# Side-chain swaps in a minibinder for ethanolamine-phosphate cytidylyltransferase

The starting design is a 64-residue helical minibinder that rests its second helix and the following loop against ethanolamine-phosphate cytidylyltransferase from Sar.

Target sequence (possibly a single domain): MAEVAVERKNVYCDGIFDLCHIGHQNLFRNASKLGTHVFVGVVGDKDANNYKRPPIMTAAEREAQVLGCKHVDKVISEALCFGMTEEFLKEHDIHICAVGQEYFDRFPDPEDDPYYKVPRKMGIAVPLPRFDGLSTSDLIQRVKDRM

Starting binder: SFPLMRELRRLAKENGVSFEEVEHRVFSALAANDIDLADISDEEIIEDAKEVIEKLKEEQRAAQ

Here is the predicted structure of the unmutated complex.
């Protein structure tokens, strides 16, 4: 009676996840297909550039919503936009980084990718399809249009 | 290297500001606003960078 052990595969994705809309939830569902556990880094409020609009929800609110998603096993608070270093990945035992296809399309050479250069050069970044159906900007516009 | 990153380096150098700071502020702002990279052109990123550069120059003057 041989017991088959499932090898641990921690899949990491990061982002702002403002409003935690269905596009974000679709990302988590697709990430769950790449491994056994899904870890999600939520970018903190301090990393935002002040010439652009800050997120509608606070970091604490965005973290709480992400943690409530069906496929998310762990939330890492205060992720940095450029924080996916080799040291970070090793510290959190991350085996696969789920990265939107648009980053590969925009930065074909990993050396030019300011966000995901490190996991791409390590060979652990896996592209996931872009969700075309909804964005935070679309939702903001819908609210504006109804006011 | 892509023409976009070459242009950002050129603009930073011409204006006496750090390319690394320009890069950090521009691309962190895109991430913070959940802007889809498929929906923004290189020209739009360059215009954002020019705004960042002017702000950095103002900060340098204020620090003196």
């Amino acid at each position: 009676m041989a017991e088959v052990a499932v090898e641990r595969k921690n899949v990491y994705c990061d982002g702002i996840f403002d409003l935690c809309h269905i596009g974000h939830q679709n990302l988590f569902r697709n990430a769950s297909k790449l491994g056994t556990h899904v870890f999600v880094g939520v970018v903190g409020d301090k990393d935002a550039n002040n010439y652009k609009r800050p997120p509608i929800m606070t970091a604490a609110e965005r973290e709480a919503q992400v943690l409530g998603c069906k496929h998310v096993d762990k939330v890492i608070s205060e992720a940095l936009c450029f924080g996916m270093t080799e040291e970070f990945l090793k510290e959190h035992d991350i085996h696969i980084c789920a990265v939107g296809q648009e980053y590969f399309d925009r930065f074909p050479d990993p050396e030019d990718d300011p966000y995901y250069k490190v996991p791409r050069k390590m060979g652990i970044a896996v592209p996931l399809p872009r969700f075309d159906g909804l964005s935070t900007s679309d939702l903001i516009q819908r609210v504006k249009d109804r006011m | 290297s892509f023409p976009l990153m070459r242009e950002l380096r050129r603009l930073a150098k011409e204006n006496g500001v750090s390319f690394e700071e320009v890069e950090h502020r521009v691309f962190s702002a895109l991430a913070a606003n959940d802007i889809d990279l498929a929906d923004i052109s290189d020209e739009e990123i360059i215009e954002d960078a020019k705004e960042v550069i002017e702000k950095l120059k103002e900060e340098q003057r204020a620090a003196q």

Binder F27 sits among target F82, F107, P114 and Y115, while binder L37 lies against target E102, Y103, R106 and F107. The binder's D36 and D39 form salt bridges with target R130, and its D42 with target R106. All structures and binding effects here are computed, and none has been tested experimentally.

## Trial 1: I45->V

With I45->V, the modelled interaction is essentially unchanged. Both side chains only graze target R106 from helix 3, so losing a methyl group probably matters little. The starting design remains the current lead.

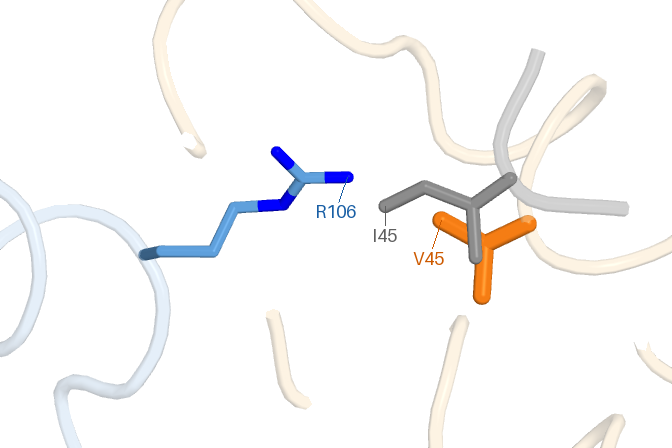
I45->V near target R106, with the old side chain gray, the new one orange and target residues blue. In every panel, a dashed line is a polar contact in that particular model; the text follows the consensus of the predictions, so the two can differ.

## Trial 2: R25->H and F27->L

R25->H with F27->L underperforms in silico and is dropped. In helix 2, R25 has no lasting target contact, whereas F27 fills an aromatic patch that leucine may cover less well. The variant has no reliable pose to check that against.

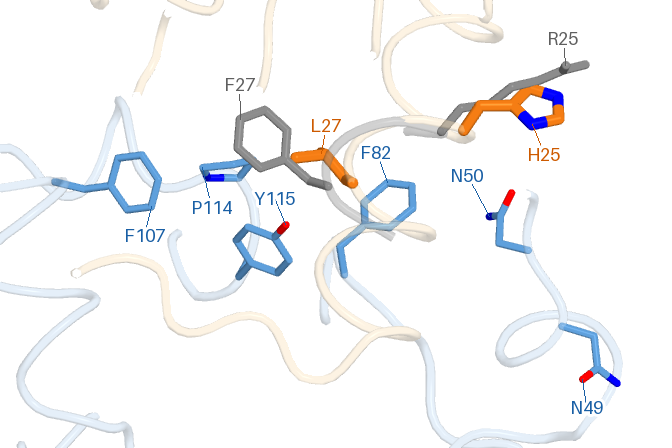
R25->H and F27->L with target N49, N50, F82, F107, P114 and Y115.

## Trial 3: V52->I

V52->I leaves predicted binding about level and is not kept. Valine in helix 3 brushes target Y51, and isoleucine makes no consistent contact. Binder N33 gains a backbone hydrogen bond to target R53, without evident benefit.

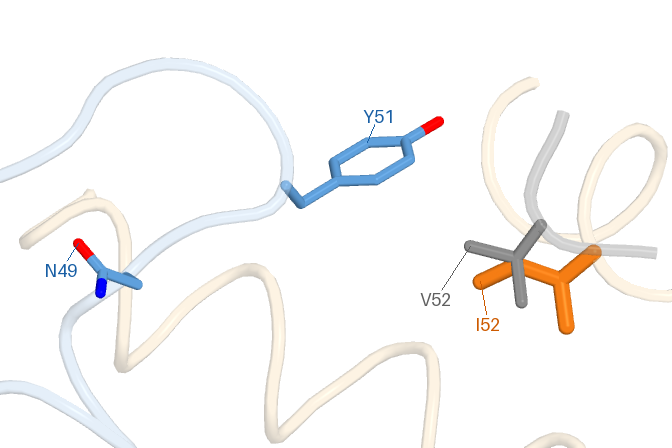
V52->I near target N49 and Y51.

## Trial 4: F27->E and L30->M

The design with F27->E and L30->M is expected to be a much weaker binder, and is discarded. L30 only skims target Y115, but F27 is surrounded by rings, where burying a carboxylate would be costly. That explanation is tentative, since no dependable pose emerges.

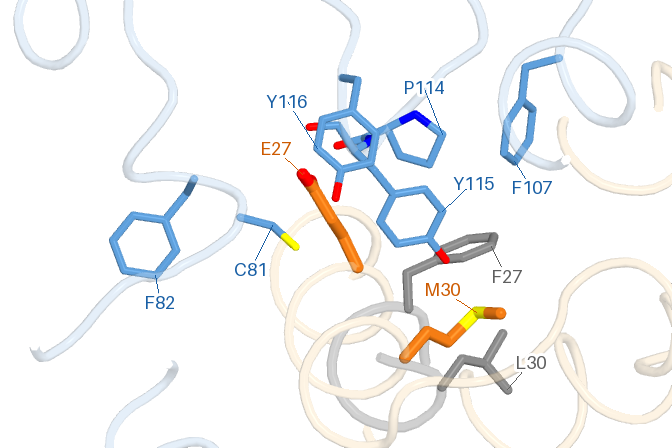
F27->E and L30->M with target C81, F82, F107, P114, Y115 and Y116.

## Trial 5: E23->D, A38->G and I45->M

Combining E23->D, A38->G and I45->M makes binding far less likely, by the model. In the current lead, E23 leans on target P114, A38 meets target R130 and I45 grazes target R106. Aspartate shortens the reach and glycine may loosen the loop, but without a trustworthy pose the cause is unresolved. None is kept.

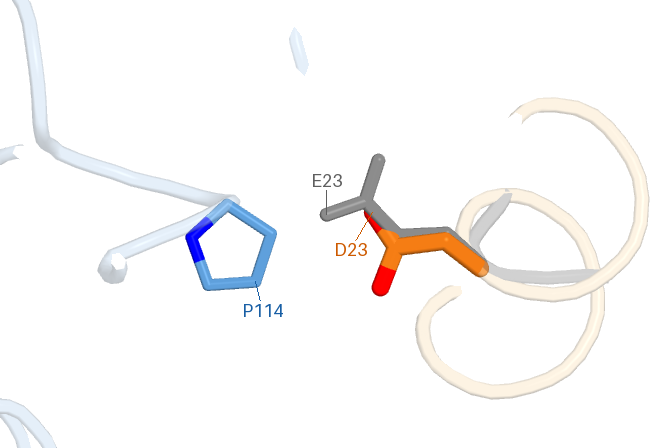
E23->D near target P114, with the variant laid onto the earlier design's pose.

## Trial 6: E23->H, V26->R and D34->L

E23->H, V26->R and D34->L together weaken the modelled interaction and are set aside. E23 normally touches target P114, V26 has no regular partner, and loop residue D34 hydrogen-bonds to target T136. Leucine's side chain cannot make that bond, although the variant's uncertain placement prevents assigning blame.

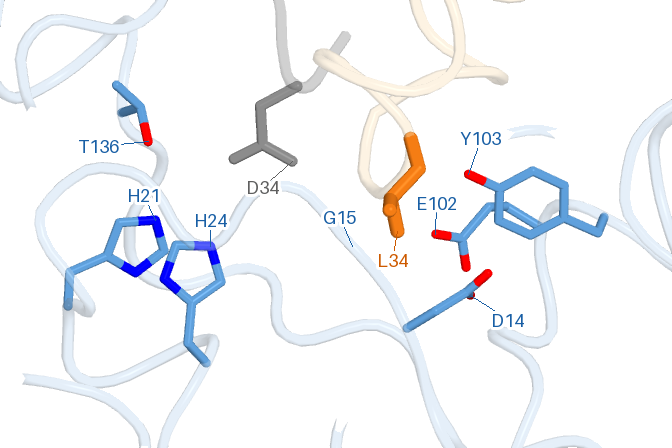
D34->L, laid onto the earlier design's pose, near target D14, H21, Y103 and T136.

## Trial 7: D34->Q and L37->I

D34->Q with L37->I outperforms the starting design in silico and becomes the current lead. The longer, neutral Q34 trades the hydrogen bond to target T136 for packing on target I16. I37 keeps leucine's neighbours and its backbone hydrogen bond to target R106. Elsewhere, binder N33 gains target Y51 and binder S28 loses target C81. Either swap could be responsible.

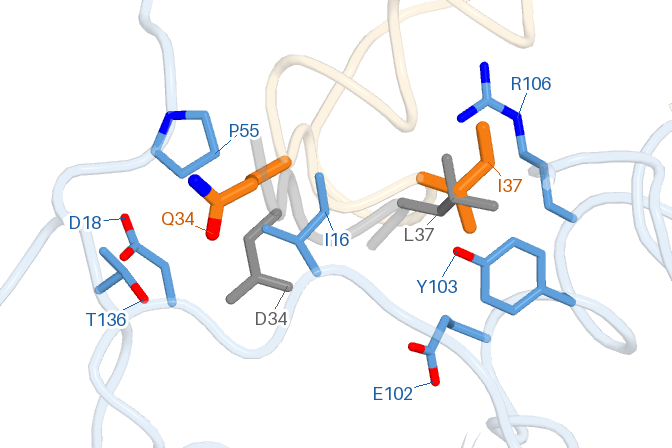
D34->Q and L37->I with target I16, D18, E102, Y103, R106 and T136.

## Trial 8: Q34->H and D42->E

After Q34->H and D42->E, the modelled interaction gets much weaker, so neither stays. H34 adds target D18 and P55 to the I16 contact, but E42 loses the salt bridge to target R106 despite keeping its charge. Binder A32 and N33 also lose contacts along target N50 to K52. The bulkier ring or the longer acid may disturb the fit.

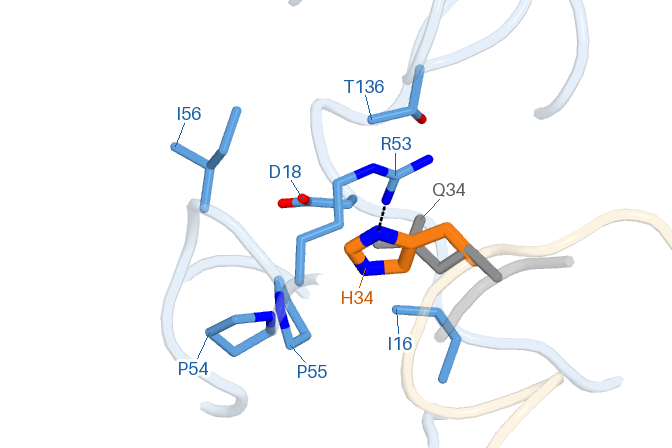
Q34->H with target I16, D18, R53, P55 and T136.

## Trial 9: A31->R

A31->R is expected to give a stronger binder and becomes the current lead. From helix 2, alanine just rests on target C81. Arginine also packs against target I16 and Y115, forms a salt bridge with target D14 and hydrogen-bonds to target Y116. This combination of reach and charge apparently outweighs binder N33 losing its hydrogen bond to the target N50 backbone.

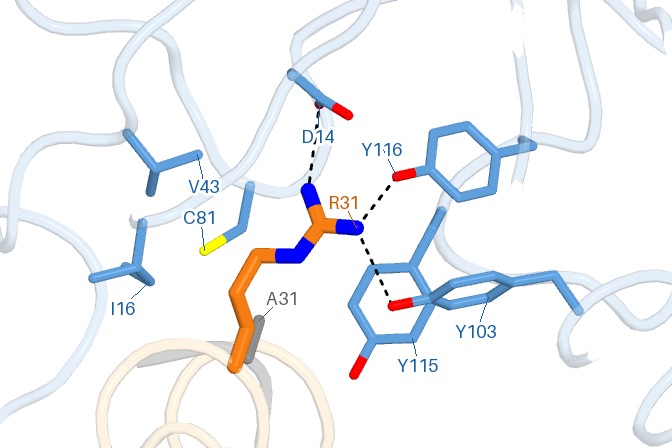
A31->R with target D14, I16, C81, Y115 and Y116.

## Trial 10: A38->Q, D42->V and E51->D

A38->Q, D42->V and E51->D make a design less likely to bind, by the model, and are not retained. Q38 adds packing and a hydrogen bond to target E102, and binder M5 picks up target P114. However, valine cannot sustain the salt bridge to target R106, a plausible cost. Shortening E51 removes only a marginal contact with target K52.

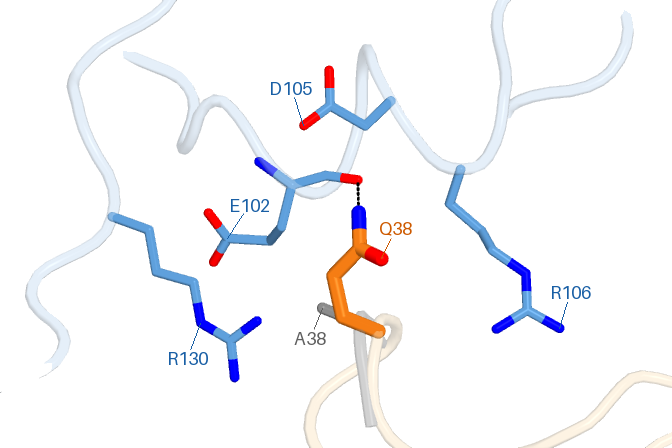
A38->Q with target E102, D105, R106 and R130.

## Trial 11: R31->K, I37->L and K55->E

The variant carrying R31->K, I37->L and K55->E underperforms badly in silico and is dropped. K31 preserves the bonds to target D14 and Y116 but no longer packs on target I16. L37 loses target E102, and E55 gives up a faint contact with target N49. Poorer packing may contribute, though each swap's share is unknown.

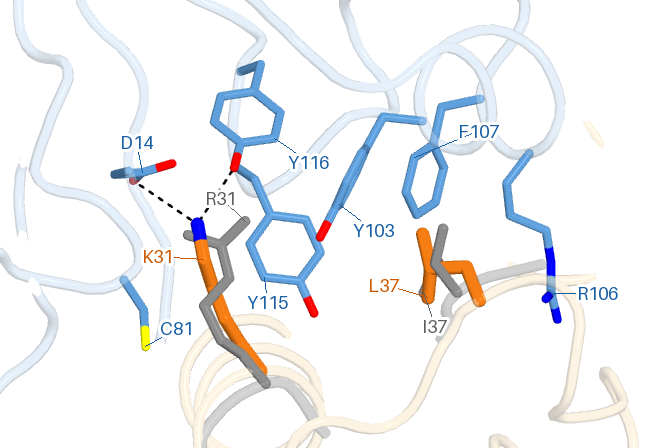
R31->K and I37->L with target D14, C81, Y103, R106, F107, Y115 and Y116.

## Trial 12: I37->L

I37->L alone weakens the modelled interaction, so isoleucine stays. Leucine retains target Y103, R106 and F107 but loses E102. The starting design's leucine does reach E102, so isoleucine's branching may suit the loop specifically in its present surroundings.

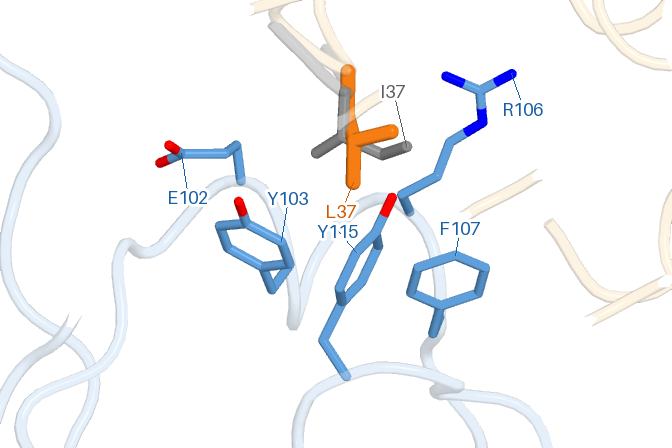
I37->L with target E102, Y103, R106, F107 and Y115.

## Trial 13: Q34->K

Q34->K is expected to produce a far weaker binder and is not adopted. In the current lead, Q34 packs on target I16 and D18 and hydrogen-bonds to D18. Lysine makes only glancing contacts, and binder A38 loses target R130. A positive charge might seem ideal beside D18, but no salt bridge forms, and nearby target R53 may repel it.

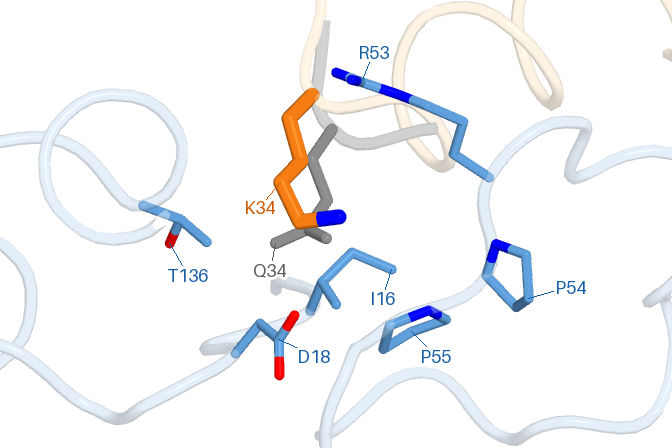
Q34->K with target I16, D18, R53, P55 and T136.

## Trial 14: R25->S

R25->S makes no appreciable difference in silico, and the current lead stands. Arginine scarcely reaches target N49, and serine has no persistent partner. This tolerance suggests that F27->L is the likelier problem in trial 2.

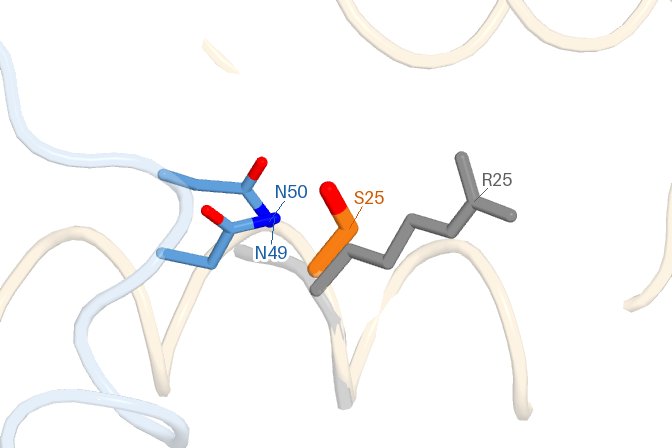
R25->S near target N49 and N50.

## Trial 15: F27->N and A32->S

By the model, F27->N with A32->S is much less likely to bind, and both are discarded. N27 keeps target F82 and Y115 but loses F107 and P114, while S32 exchanges packing on target Y51 for a hydrogen bond to target N50. Surrounding contacts shift too, with binder M5 leaving target D112 and binder E23 moving from target P114 to F82. A small amide probably cannot fill the ring's space.

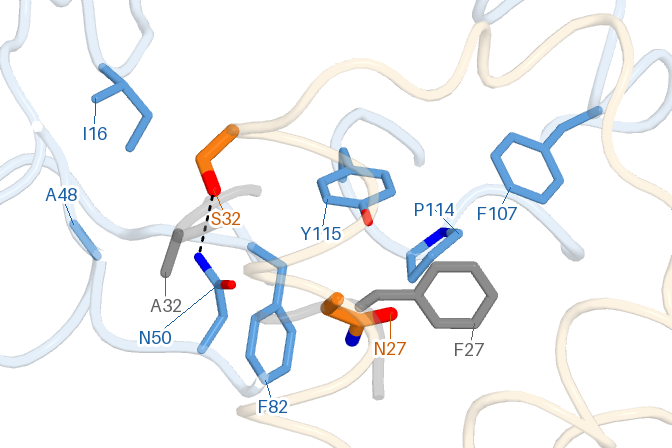
F27->N and A32->S with target A48, N50, F82, F107, P114 and Y115.

## Trial 16: F2->S, H24->K and A32->F

With F2->S, H24->K and A32->F, the modelled interaction gets stronger, and this becomes the current lead. Near the N-terminus, F2 hardly meets target D112, whereas S2 hydrogen-bonds to it through the backbone. K24 preserves histidine's packing on target F82, which binder S28 now also touches. In helix 2, F32 exchanges alanine's contact with target Y51 for the nonpolar target V43 and A48. Added hydrophobic burial may help, but no swap is tested alone.

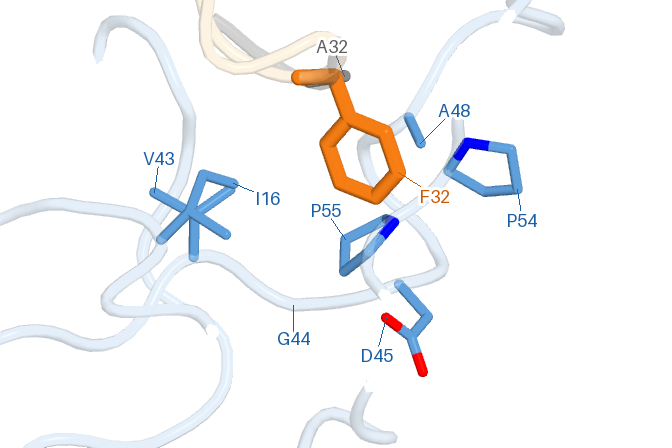
A32->F with target I16, V43, G44, A48 and P55.

## What the predictions favor for this target

The best design comes from trial 16 and is expected to be a much stronger binder than the start, with a confidently modelled interface. It carries F2->S, H24->K, A31->R, A32->F, D34->Q and L37->I.

Final binder: SSPLMRELRRLAKENGVSFEEVEKRVFSALRFNQIDIADISDEEIIEDAKEVIEKLKEEQRAAQ

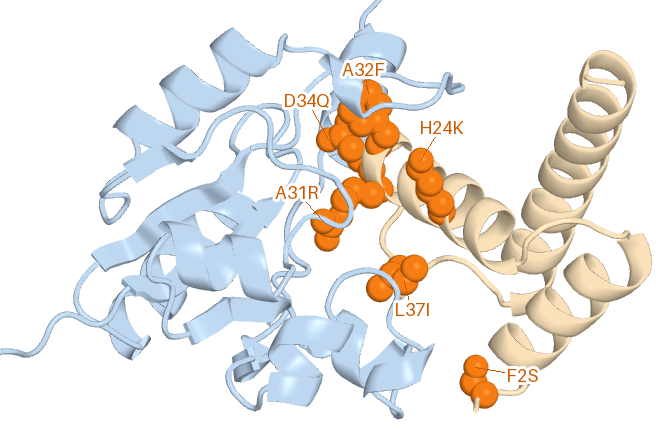
The final complex, with the target pale blue, the binder pale orange and side chains differing from the start as orange spheres.

Along binder helix 2, the predictions favor an aromatic ring at position 27 against target F82, F107, P114 and Y115, and arginine at 31 reaching target D14 and Y116. Phenylalanine at 32 fits target V43 and A48, though its individual benefit is unproven.

In the binder loop, they favor neutral glutamine at 34 beside target I16 and D18, and isoleucine at 37 against target Y103, R106 and F107. Aspartates at 36 and 39, never varied here, pair with target R130, and aspartate at 42 pairs with target R106.

The predictions argue against lysine at binder position 34 and leucine at 37. Smaller or polar residues at 27 and replacements for D42 also look unfavorable, although these appear only alongside other swaps. The single swaps at peripheral binder positions 25, 45 and 52 make little predicted difference.